# Tuning a minibinder against a bacterial alpha-L-rhamnosidase

Target, a bacterial alpha-L-rhamnosidase (possibly a single domain): MKVSQLRCEYLDNPLGIDEREPRLSWIVTSEARGQRQTAYQIRVASDIDKLLSGKADLWDSGKVASDETVNVVYQGKPLVSRQRCFWQVRVWDKNSNVSKWSSSARWSMGLLNKEDWQSE

Starting binder, 63 residues: SFLMKIVKKLKKTASKKELKKVKKELKKIGAVLSPIVFKNPGVPEEIEFLGIEVGRAIRYLNV

In silico complex, binder last:
């Protein structure tokens, strides 16, 4: 199984997300008919090098038993204004085989507080 | 905030078809800005804030 099209608030690599707990989504594909996702793991880091080395300083969901690939709400460390977020997903199939980590994706937080708006 | 002022005025005066075109062009700009902002932690704040405003405008034009 392969994971692709990682989206944050249904956008590709968006900048300036205002939702403090943004919704994440992805697409799972398989050449084998009847395969499906049975679990996922999300990792989110504040920088790409941390993410790629497995240091998910913002969020590591662990293995979550779920077939959901849409509307998966961020549940990591509270995000701050201008926070840069880099993330990846892997999934388990019906046979408990784990996929490779997806290509990395990203989003950034916007200005979350009224006082941040005056520093434009 | 200049971009948001313009987009708010456009939403009041432009057709849905025209707004979809504006949103599409903003998405192209966002796609250019995103790697610049993410590759350069020291990017000037003006560029980062332009990216934030473009992203906000895209979401505001929920067409």
């Amino acid at each position: 199984m392969k994971v692709s099209q990682l989206r944050c608030e249904y956008l590709d690599n968006p900048l300036g997300i205002d939702e403090r707990e943004p919704r994440l989504s992805w697409i799972v594909t398989s050449e084998a008919r009847g395969q499906r996702q049975t679990a996922y793991q999300i990792r989110v880091a504040s920088d790409i090098d941390k993410l790629l080395s497995g240091k998910a300083d913002l969020w590591d969901s662990g293995k979550v038993a779920s077939d959901e690939t849409v509307n998966v709400v961020y549940q990591g460390k509270p995000l701050v204004s201008r926070q840069r977020c880099f993330w990846q997903v892997r999934v388990w199939d019906k046979n408990s085989n784990v996929s490779k980590w997806s290509s990395s994706a990203r989003w950034s937080m916007g200005l979350l507080n009224k006082e941040d708006w005056q520093s434009e | 905030s200049f971009l948001m002022k313009i987009v708010k005025k456009l939403k009041k005066t432009a057709s849905k078809k025209e707004l979809k075109k504006v949103k599409k062009e903003l998405k192209k700009i966002g796609a250019v800005l995103s790697p610049i902002v993410f590759k350069n932690p020291g990017v000037p704040e003006e560029i980062e804030f332009l990216g934030i405003e473009v992203g906000r405008a895209i979401r505001y034009l929920n067409v």

The site combined a target loop around N13, L15 and E19 with strands carrying R82, R84, F86 and R106 to S108. The binder met it with S34, V37 and F38 from helix 2, and E45, E48, F49, I52, R56 and R59 from helix 3. All structures and changes in binding here were computed, not measured. Every mutation was made in the binder and compared with the incumbent, the best design so far.

## 1. F38R+E48Y

This mutant was predicted to bind much more weakly. F38 had nestled among target L15, R84, F86 and R106 to S108, while E48 formed a salt bridge with target R82. The mutant could not be placed reliably. Putting a positive charge near target arginines and removing a salt bridge could both have hurt.

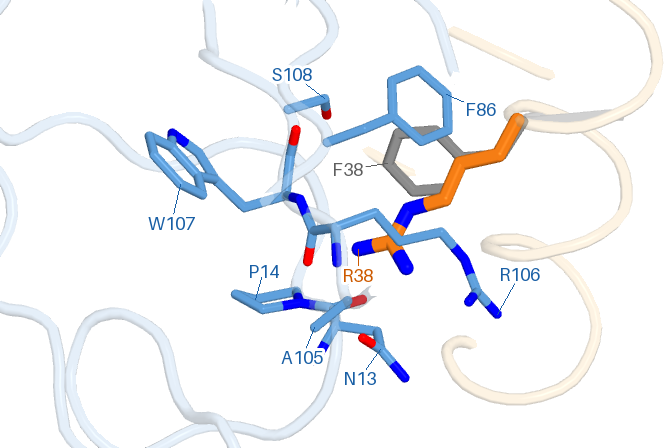
F38R, laid onto the earlier pose, near target F86, R106 and W107, with the old side chain gray, the new one orange and target residues blue. Each close-up shows one of several predicted models, with close polar atoms joined by dashes; the description keeps to bonds found in a majority of the models.

## 2. V37R+E45I

The pair was expected to reduce affinity. V37 had touched target L15 and hydrogen-bonded through its backbone to target R84, and E45 had paired with target R82. No dependable pose emerged, though an arginine beside R84 seemed a poor match.

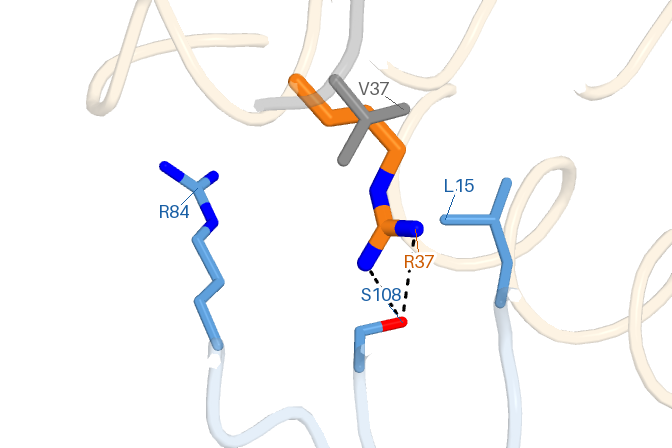
V37R beside target L15, R84 and S108.

## 3. E45K+R59K

Predicted binding stayed about level, so the starting design remained the incumbent. K45 only grazed target R82, giving up the salt bridge. K59 kept the bridge to target E19 and added one to E9, but lost arginine's contacts with L11 and I17. Binder S34 also slipped off target L15. Gains and losses may have cancelled.

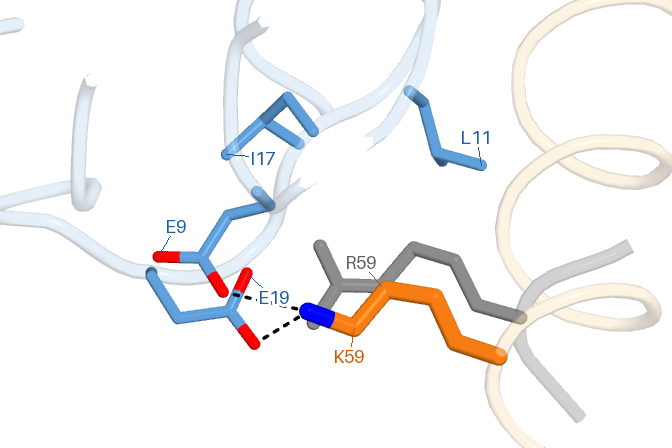
R59K among target E9, L11, I17 and E19.

## 4. P35D

P35D was expected to be a much stronger binder, and it became the incumbent. The contacts did not explain this: proline had only brushed target R106, aspartate made no lasting contact, and binder I52 lost its contact with target G110. Longer-range attraction to R106 or a change in helix 2 was possible.

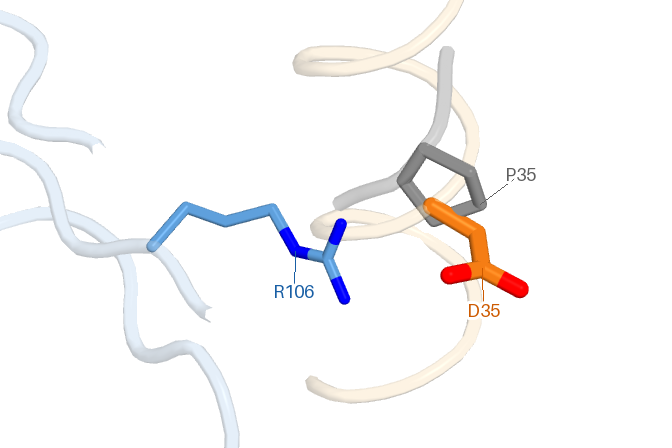
P35D near target R106.

## 5. S34E+V37A

A large drop in affinity was predicted. S34 had hydrogen-bonded to the backbone of target N13 and, like V37, rested against target L15. The mutant's placement was uncertain. Glutamate may have been too long for serine's spot, and alanine too short to cover L15.

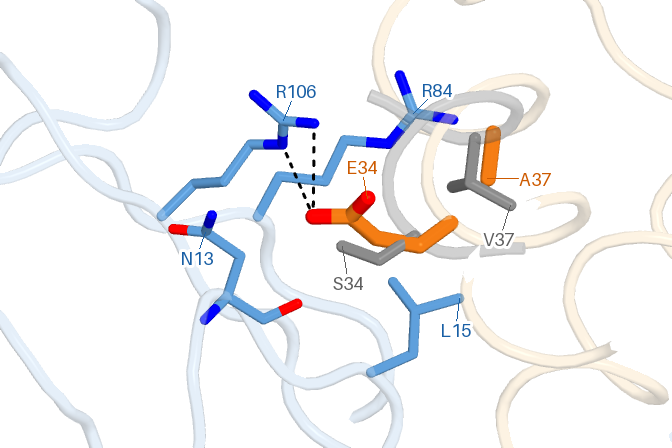
S34E and V37A near target N13, L15, R84 and R106.

## 6. L33K+F49Y

This combination was expected to be a far weaker binder. Position 33 skimmed target L15 before and after, but Y49 lay against target E120, whereas F49 had lain against R82. The binder shifted, losing E48's salt bridge to target R82 and R59's contact with target L11. Neither mutation could be blamed alone.

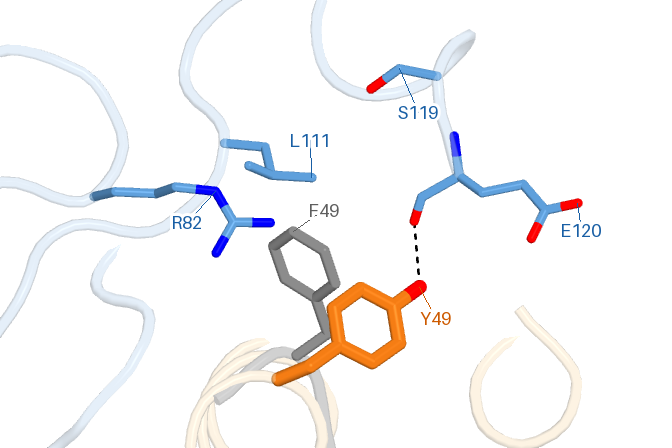
F49Y near target R82, L111 and E120.

## 7. F49R

On its own, F49R was predicted to bind more weakly. The phenylalanine ring had leaned on target R82, whereas arginine found no consistent partner. The lost packing, perhaps with repulsion between like charges, was the likely cost.

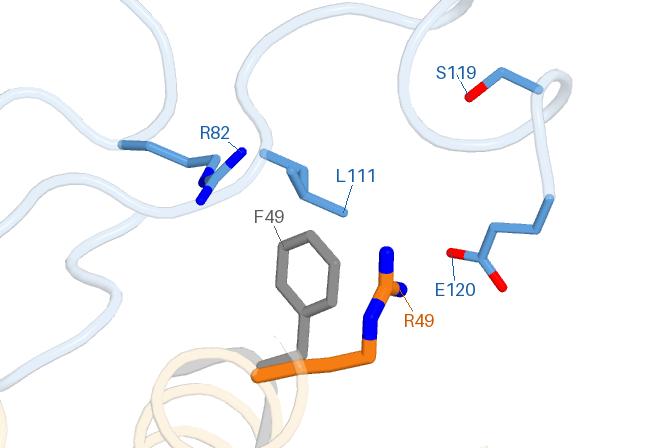
F49R near target R82, S119 and E120.

## 8. S34N

Asparagine here was expected to reduce affinity sharply. It kept serine's hydrogen bond to the target N13 backbone and its contact with L15, while adding packing against N13 and a hydrogen bond to R106. These contacts did not account for the drop; the position may simply have needed a small side chain.

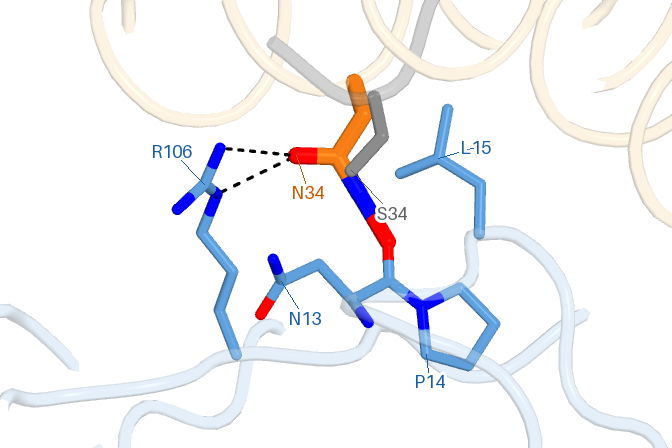
S34N among target N13, P14, L15 and R106.

## 9. F49R+G55F

This mutant was predicted to bind far more tightly and replaced the incumbent, joining P35D. R49 again had no stable partner. G55 had hardly reached target L15, but F55 covered both P14 and L15. Since F49R alone had been unfavorable, the gain pointed to G55F, probably through burial of this nonpolar patch.

Nearby, binder I52 gained contact with target L15, and R59 gained a salt bridge to target E9. R56 and R59 lost their bridges to target D18, and R59 its hydrogen bond to the target G16 backbone.

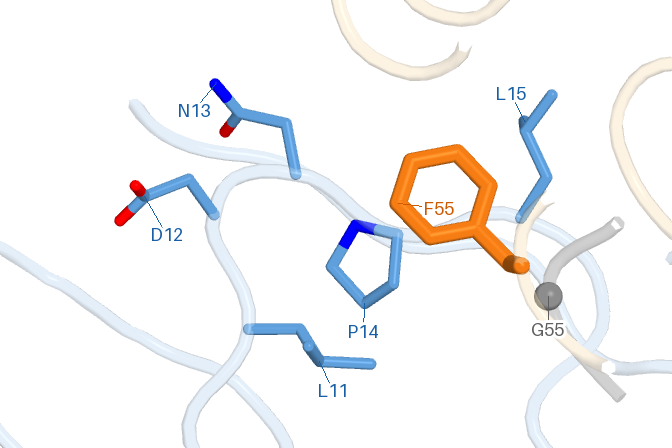
G55F beside target N13, P14 and L15.

## 10. V37L+F38W

Enlarging both residues was expected to give a much weaker binder. L37 preserved valine's contacts with target L15 and R84. W38 touched only target F86 and R106, losing L15, R84, W107 and S108. That suggested tryptophan could not fit phenylalanine's pocket, although it was not tried alone.

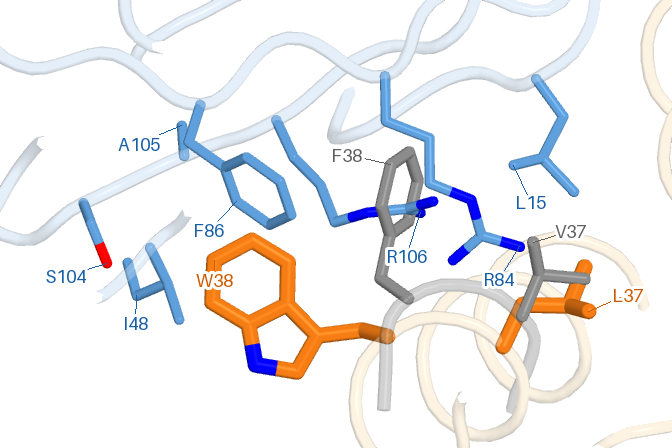
V37L and F38W near target L15, R84, F86 and R106.

## 11. F55Q

Predicted affinity fell steeply with F55Q. Glutamine still touched target P14 and L15 and even reached L11. A flexible, polar amide was presumably a poor substitute for a flat, hydrophobic ring on this surface.

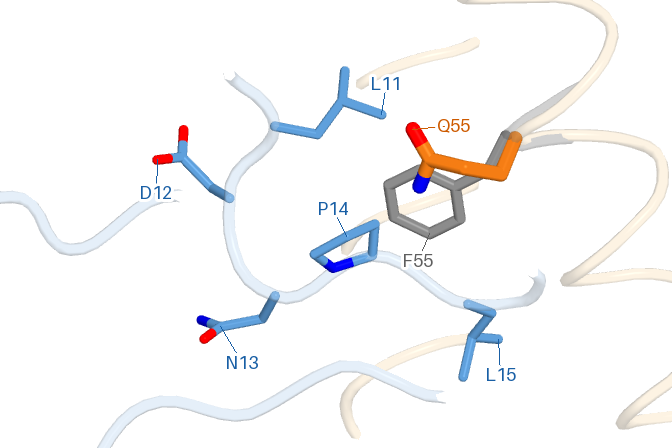
F55Q beside target L11, P14 and L15.

## 12. V37M+E48Q

Together these were expected to reduce affinity greatly. M37 retained valine's contacts, while Q48 turned the salt bridge with target R82 into a hydrogen bond. Binder I52 also left target L15, and R59 left target E9. The missing charge was a plausible cause, but methionine's bulk could have contributed.

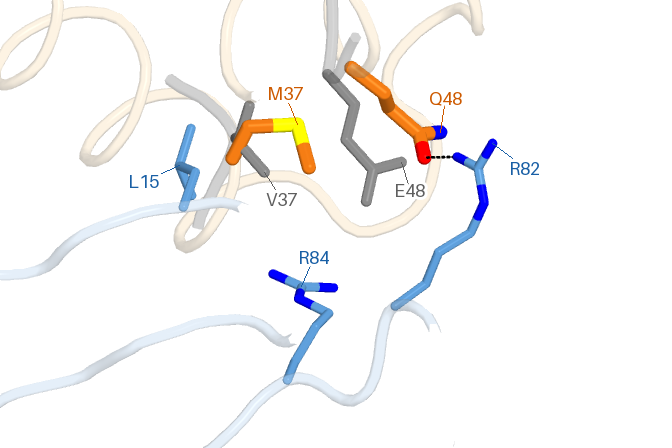
V37M and E48Q near target L15, R82 and R84.

## 13. F55T

The threonine mutant was predicted to bind more weakly. T55 touched target L15 and hydrogen-bonded to its backbone but no longer covered P14, and binder I52 lost L15. New salt bridges, from binder R49 to target E120 and binder R56 to target D18, may have softened the loss of the ring.

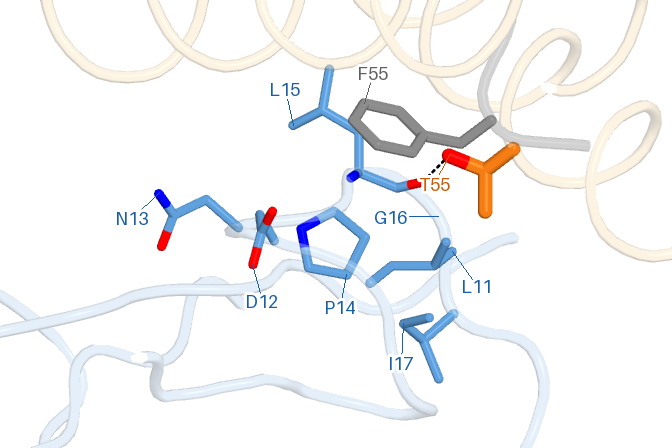
F55T beside target P14, L15 and G16.

## 14. S34I+G51L

A far weaker binder was expected from this pair. S34 had hydrogen-bonded to target N13, and G51 had sat just within reach of target L15. No trustworthy complex was obtained. Isoleucine lacked serine's hydroxyl, and either larger side chain might have crowded L15.

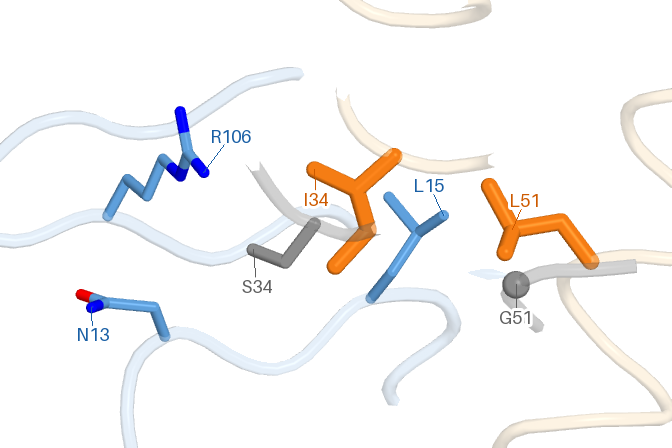
S34I and G51L near target N13, L15 and R106.

## 15. I52Y

I52Y left predicted affinity essentially unchanged, and the incumbent stayed. Tyrosine kept isoleucine's contacts with target L15 and G16 and extended to G110 and L111. There seemed to be room for a ring, but no clear reward for it.

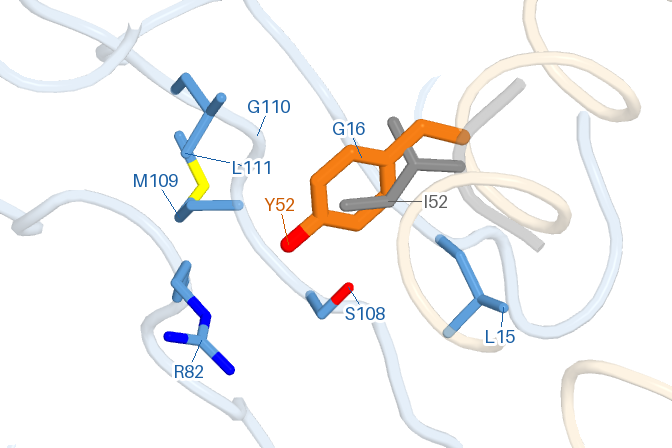
I52Y among target L15, G16, G110 and L111.

## 16. F55R

With arginine at 55, the design was predicted to bind much more weakly. F55 had covered target P14 and L15, and the mutant had no convincing pose to compare. As with glutamine and threonine, a polar side chain apparently could not do the ring's job.

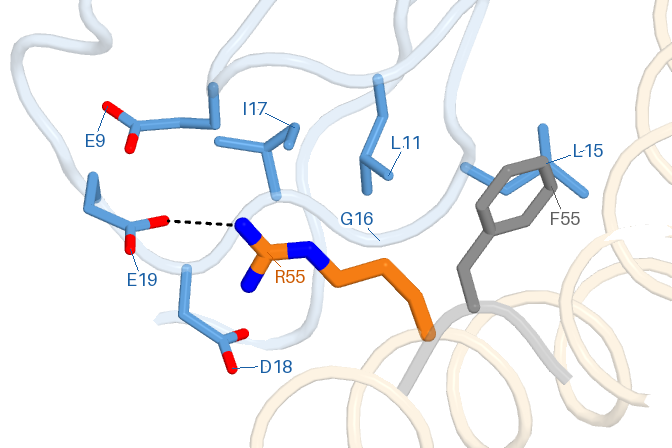
F55R near target L11, L15, D18 and E19.

## What this target wants

The best design was mutant 9, carrying P35D+F49R+G55F. It had a confidently modelled interface and was expected to be a far stronger binder than the start.

Final binder: SFLMKIVKKLKKTASKKELKKVKKELKKIGAVLSDIVFKNPGVPEEIERLGIEVFRAIRYLNV

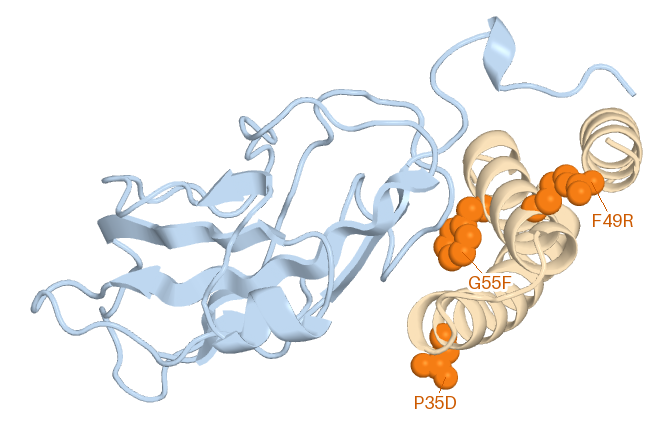
The final complex, with the target pale blue, the binder pale orange and the side chains that differ from the start as orange spheres.

The predictions favored surrounding target L15 with well-fitting nonpolar side chains: binder V37, F38, I52 and F55. Phenylalanine was the best residue tried at 55, over target P14 and L15, while 52 also accepted tyrosine. Small, polar S34 suited the target N13 backbone. At the edges, the favored design paired acidic E48 with target R82 and basic R59 with target E9 and E19. Aspartate at 35 helped for reasons the contacts did not reveal, whereas R49 was carried along despite being unfavorable alone.

The predictions argued against larger residues at 34 and polar ones at 55. They also discouraged replacing V37, F38 or E48, although those were only changed in double mutants. Extra contacts alone did not improve predicted binding; size and chemistry apparently had to match the surface.